# A nanobody against a helical face of ribosomal protein uS15

Burying a nonpolar surface is harder when charged groups lie beside it, because they must stay in water or find partners. This site on small ribosomal subunit protein uS15, from unclassified Elusimicrobiota, poses that problem: its helices display leucine and phenylalanine among lysines and arginines. All structures and changes in binding described here are computed, not measured.

Target sequence: MAITKEAKKTIIDEYRANPKDSGSSAVQIAILTRQIENLANHFKAASKDYASRQGLLKMVSRRKQLLNYLKKSSPERYQQIIQKLDLRK

Starting nanobody: EVQLLESGGGLVQPGGSLRLSCAASGRTSGILSLAWFRQAPGKERELVSEILAGTIINYADSVKGRFTISRDNSKNTLYLQMNSLKPEDTAVYYCNAKVDGDTGIVDYWGQGTLVTVSS

Folding the sequences together gives this model.
Amino acid sequence: MAITKEAKKTIIDEYRANPKDSGSSAVQIAILTRQIENLANHFKAASKDYASRQGLLKMVSRRKQLLNYLKKSSPERYQQIIQKLDLRK
Amino acid sequence: EVQLLESGGGLVQPGGSLRLSCAASGRTSGILSLAWFRQAPGKERELVSEILAGTIINYADSVKGRFTISRDNSKNTLYLQMNSLKPEDTAVYYCNAKVDGDTGIVDYWGQGTLVTVSS
């Protein structure tokens, strides 16, 4: 399950807080969300891929950790990210 | 820690329907996946259906089109709607949760609810 260089750059540009931000919590949450979506689509076609199931759960766990951190450290940014991710779905 | 309590099992005729429930309590915010498993006498426990990461739904081939998994987040309850039941569906049905733990993902299981499909 891979995200293209172009898709990753688009996500970084969309969610960065400033031009140098490529690794902040918001950026990482957005990248993980795309990766989770890609893997979910894979499971619709290959539901017996048990190794990828573990990877999916680890990504979901990491995204929850980042969201919890963001909620505590920057509640306004947290609300923006939650809203923006919901609107894209 | 998460506690799981199944209910809704019983005796039903072939072609009938049952709805299983699994009430989750405790630290439910750490739940990463919820699932139903079943174990027939003399057989290994098998996956029936699951909700991975809150959104990805899978079914075993043997129940696809007949069973529907769902959840009610306001009640922390997982459901399994079982339609067009067959004698082969007779088993103890178990609720499973995979939860974020300190050293990795931890499985929690309910005690099970018996479903008997018999004419």

Numbering is sequential along each chain, without an antibody scheme, and mutations always belong to the binder.

## The CDR loops along the helices

The first trial, S29→Y/D100→R, shows a loss in predicted affinity against the starting design. Originally, S29 in CDR1 makes a backbone hydrogen bond with target K64, and D100 in CDR3 hydrogen-bonds to target S61. The variant has no reliable pose. Arginine may be unwelcome on so basic a surface, though the bulky tyrosine could also contribute.

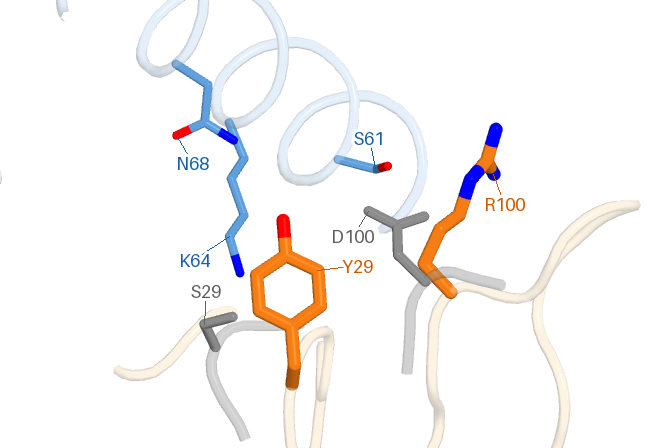
D100→R and S29→Y near target S61, K64 and N68, with old side chains in gray, new ones in orange and target residues in blue. The close-ups each come from a single predicted structure, whose polar contacts are dashed; the text goes by what most predictions agree on, which may be fewer bonds.

Judged against the starting design, L52→I/N58→F confers improved predicted binding. In CDR2, isoleucine keeps the leucine's contact with target L56 and trades target R53 for L57. Phenylalanine rests against target F43 and S47, which asparagine only grazed. Both changes plausibly bury more nonpolar surface, and both are carried forward.

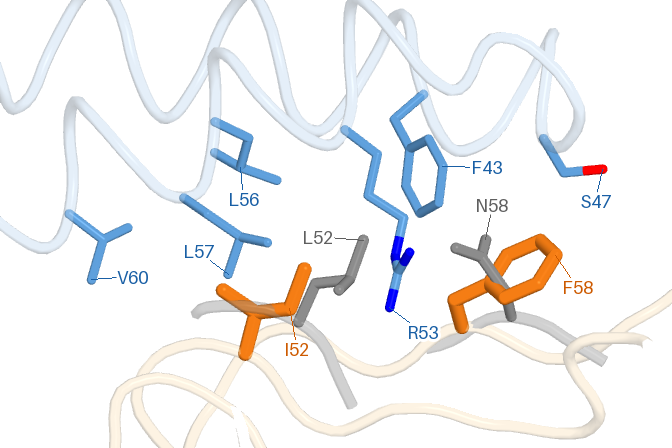
L52→I and N58→F with target F43, S47, R53, L56 and L57.

Predicted affinity for S33→Y/I57→H/D100→P goes down sharply. Binder S33 and I57 only brush target L57 and K44, respectively, while proline cannot reproduce the D100 side chain's hydrogen bond. With no dependable pose, the cause remains open.

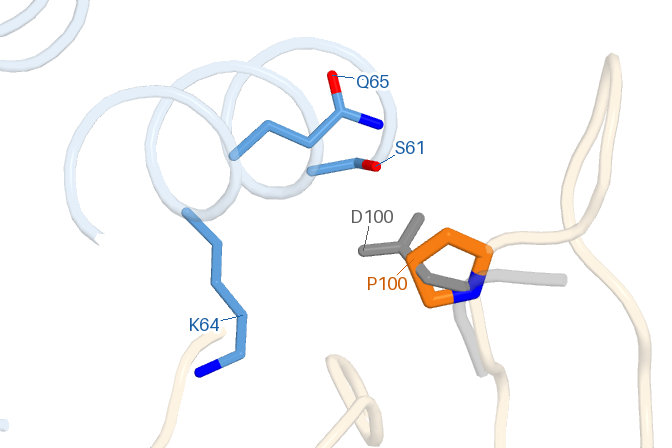
D100→P beside target S61, K64 and Q65.

Variant E50→R/F58→N/K98→M shows a large loss in computed affinity. Its placement is uncertain, but it gives up both the F58 packing and the salt bridge from binder E50 to target R53, where arginine would now face arginine. Any benefit from removing the positive charge of binder K98, also near R53, is hidden.

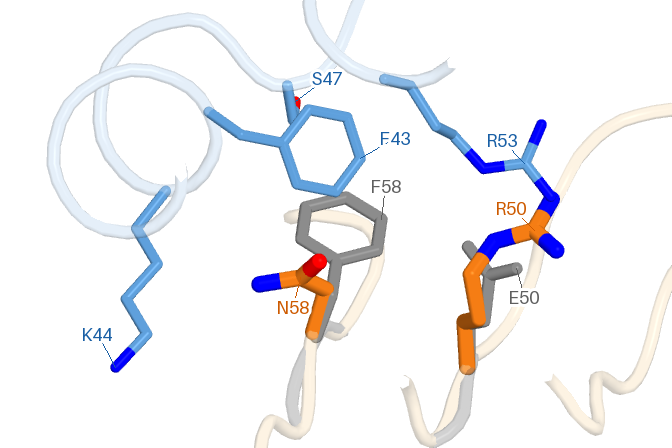
F58→N and E50→R, laid onto the earlier design's pose, with target F43, K44, S47 and R53.

## The basic rim and the nonpolar patch

Compared with the best design so far, S29→E/T55→E leaves predicted binding about the same, and is not kept. The hydrogen bond from position 29 to target K64 survives, as befits a backbone interaction. Position 55 exchanges packing against target K89 for a salt bridge with target R63, perhaps an even trade once the cost of shedding water is paid.

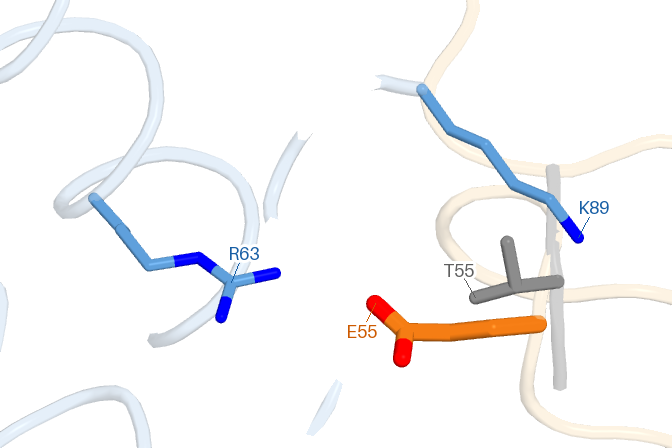
T55→E with target R63 and K89.

Predicted affinity for G54→S/I56→L/I105→L goes up, and all three mutations are retained. Binder L105 lies against target L57 and K58, whereas isoleucine only skimmed L57. Position 56 stays on target A40, and position 54 still has no lasting contact. Framework L47 also gains packing against target F43 and Y50, with a backbone hydrogen bond to Y50. The benefit may therefore combine local fit with a shift of the whole binder.

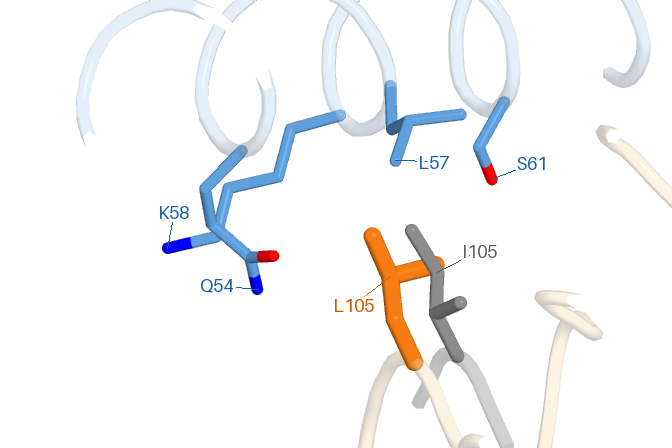
I105→L with target Q54, L57, K58 and S61.

## CDR1 and the surroundings of target R53

Variant L32→Q/S33→D/F58→L suffers a large loss in predicted affinity and cannot be placed with confidence. In the best design so far, L32 leans on target S61, and F58 now spans target A40, F43, K44 and L56. A polar glutamine and a smaller leucine may serve these positions poorly, while aspartate brings charge near target L57.

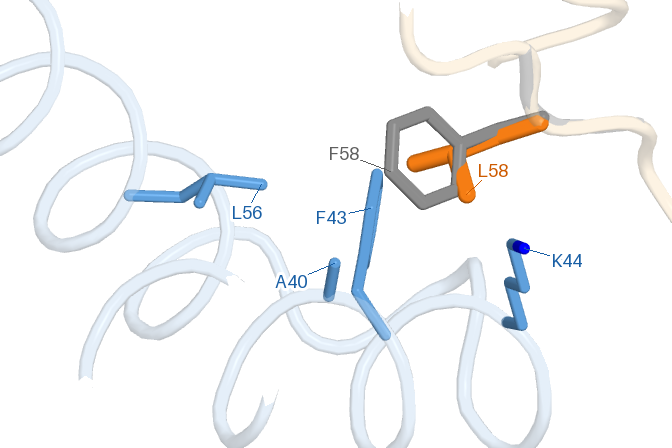
F58→L, laid onto the earlier design's pose, with target A40, F43, K44 and L56.

Judged against the best design so far, G30→V/L32→P/S33→E greatly diminishes modelled binding. G30 and S33 touch the target only lightly, but L32 supplies packing. Valine and proline both restrict the backbone and might distort CDR1, although no trustworthy pose emerges to show this.

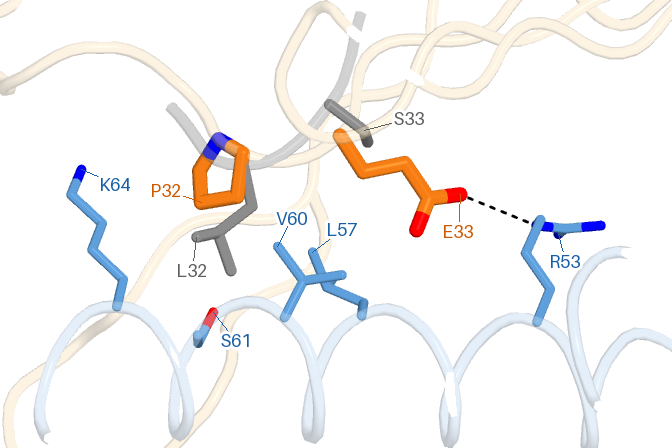
L32→P and S33→E with target R53, L57, V60, S61 and K64.

Predicted affinity for G30→N/K98→A/D107→N goes up, and this becomes the best design so far. Binder K98 held a positive charge close to target R53; alanine removes it while preserving contact with target L57. N30, like the glycine, only grazes target K64, and N107 newly brushes R53. Relief of repulsion is the likeliest explanation, though K98→A is never tested alone.

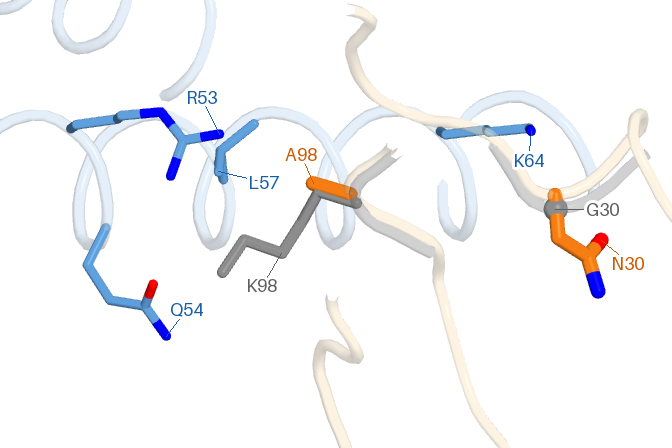
K98→A and G30→N with target R53, Q54, L57 and K64.

## Binder positions 58 and 59 near target F43

Variant S29→T/F58→P/Y59→L shows a large loss in expected affinity. T29 keeps the backbone hydrogen bond, but proline hardly reaches target F43 and K44, and position 59 loses its light touch on target S47. Binder A53, T55 and L56 also lose packing, suggesting that much of CDR2 loosens.

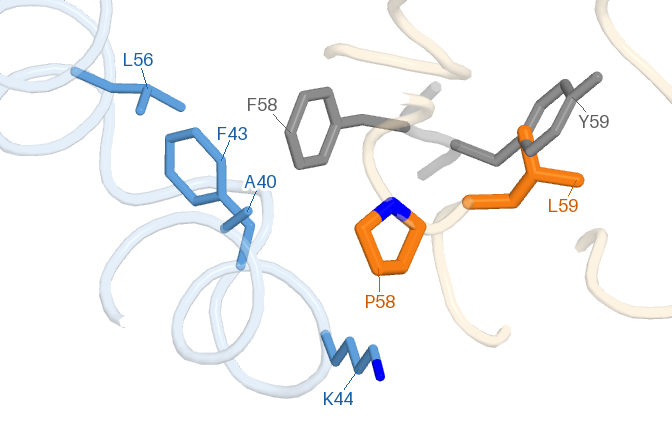
F58→P and Y59→L with target A40, F43, K44 and L56.

Against the best design so far, F58→T/Y59→R/D100→T confers much weaker predicted binding. T100 still hydrogen-bonds to target S61, but T58 retains only target F43 from the ring's broad footprint, and R59 finds no steady partner. Other contacts rearrange, with binder F37 reaching target Y50 and binder A98 leaving target L57. The missing ring is a plausible cause, although position 59 also changes.

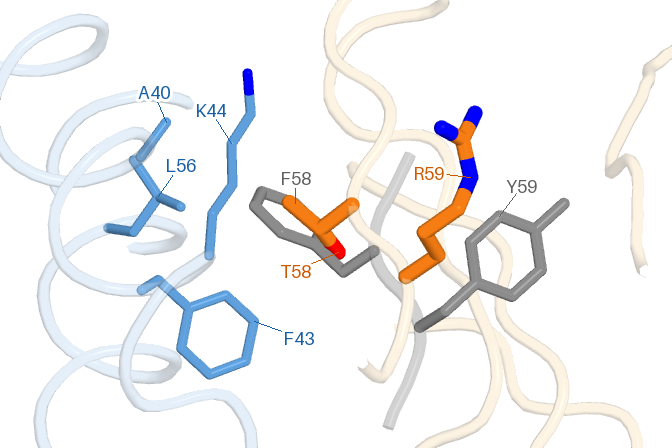
F58→T and Y59→R with target A40, F43, K44 and L56.

## Polar contacts at target S61 and R53

Predicted affinity for L32→M/E50→G/D100→L falls steeply, and no credible pose is found. Glycine deletes the salt bridge and packing with target R53, leucine's side chain cannot hydrogen-bond to target S61, and methionine alters the packing there. These costs cannot be separated.

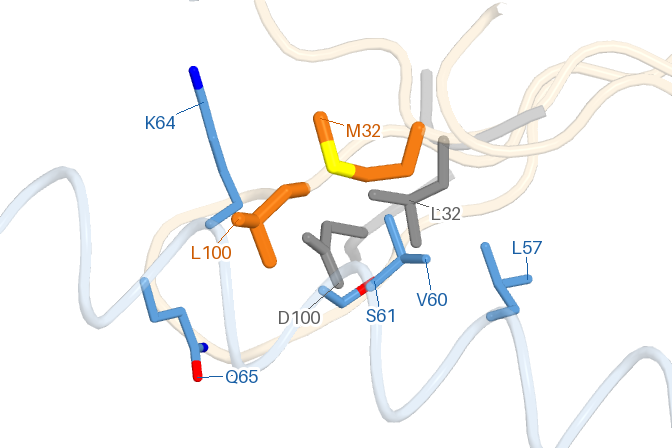
L32→M and D100→L with target L57, V60, S61, K64 and Q65.

Variant D100→T/N107→D shows essentially no change in computed affinity and is set aside. Threonine maintains the hydrogen bond to target S61, suggesting that position 100 needs a polar group more than a charge. Position 107 skims target R53 either way. Binder L32 gains contact with target V60, while binder K64 loses its hydrogen bond to the backbone of target K44.

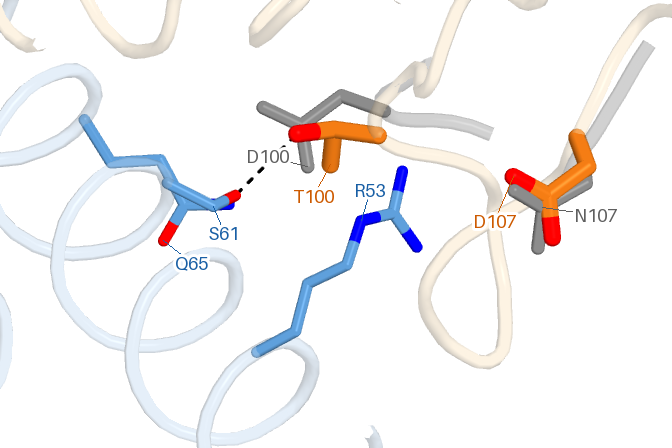
D100→T and N107→D with target R53, S61 and Q65.

Judged against the best design so far, Y59→F/N96→R markedly diminishes predicted binding. Binder N96 hydrogen-bonds to target R53, whereas arginine makes no stable contact and is probably repelled. F59 no longer brushes target S47. Binder E50 also loses its packing against R53, and binder L47 its hold on target F43 and Y50.

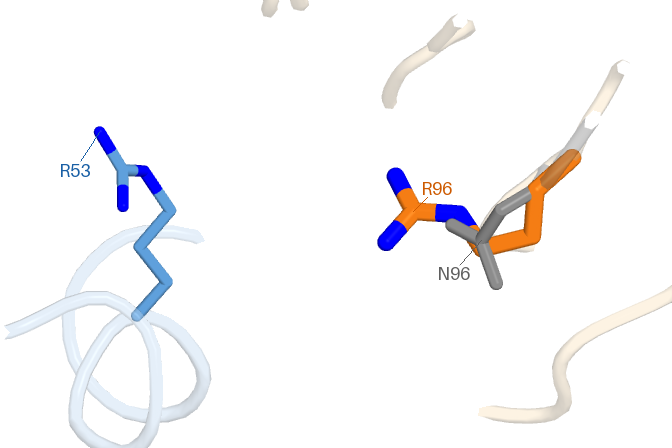
N96→R with target R53.

## Binder position 56 near target I36 and A40

Predicted affinity for S33→D/L56→M/Y59→H goes down sharply. D33 gains a salt bridge with target R53 and contact with target L57, but binder N96 loses its hydrogen bond to R53. Methionine moves from target A40 to I36, binder A53 and T55 lose packing, and H59 still only grazes target S47. The new ion pair apparently fails to repay the wider disturbance.

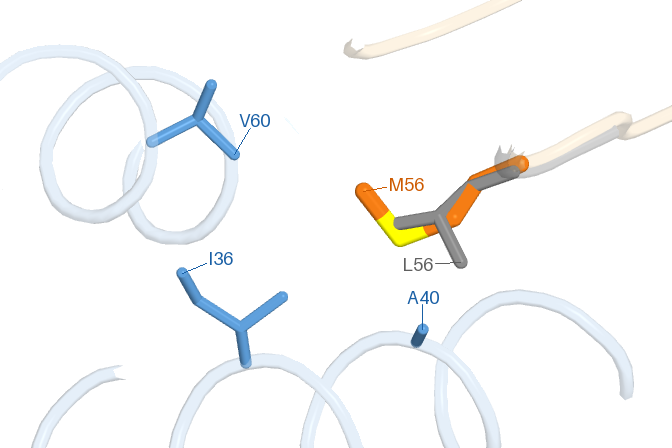
L56→M with target I36, A40 and V60.

Variant L56→F/A98→F/T103→S shows a loss in predicted affinity. F56 reaches target I36 as well as A40, F98 keeps contact with target L57, and position 103 remains without a steady partner. However, binder T55 leaves target K89, and binder K64 loses its hydrogen bond to target K44. The larger rings may push neighboring contacts apart.

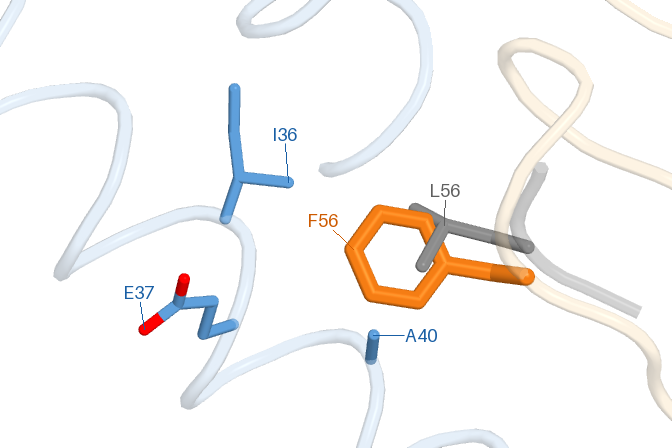
L56→F with target I36, E37 and A40.

## The interface as a whole

The best design overall carries G30→N/L52→I/G54→S/I56→L/N58→F/K98→A/I105→L/D107→N. It is predicted to bind far better than the starting design, with moderate confidence in the modelled interface.

Final nanobody: EVQLLESGGGLVQPGGSLRLSCAASGRTSNILSLAWFRQAPGKERELVSEIIASTLIFYADSVKGRFTISRDNSKNTLYLQMNSLKPEDTAVYYCNAAVDGDTGLVNYWGQGTLVTVSS

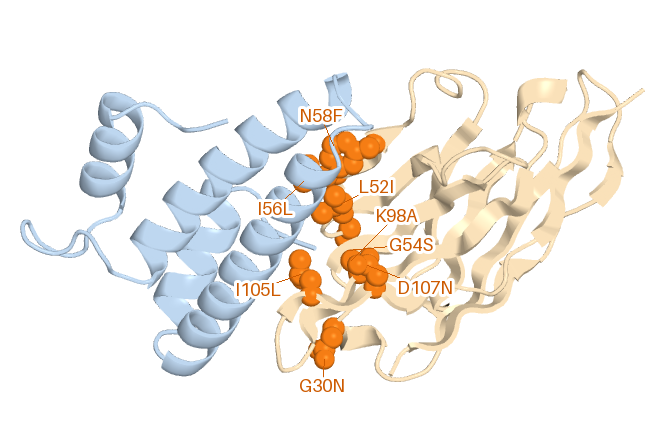
The final complex, with the target in pale blue, the binder in pale orange and side chains that differ from the start as orange spheres.

The predictions favor nonpolar cover for two patches. Binder F58, L56 and L47 serve the one around target A40, F43 and Y50, with an aromatic ring preferred at 58. Binder I52, A98 and L105 surround target L57, and L32 rests on target S61.

Among polar groups, they favor an acid at binder position 50 and a neutral hydrogen-bonding side chain at 96, both facing target R53, with a small uncharged residue at 98. Aspartate or threonine at 100 suits target S61, while position 29 acts through its backbone.

They disfavor positive charge near target R53, smaller residues at 58, and added bulk at 56 and 98 together. Every variant altering binder L32, S33 or Y59 is also predicted to fare much worse, though always alongside other mutations, so these residues are prudently left in place.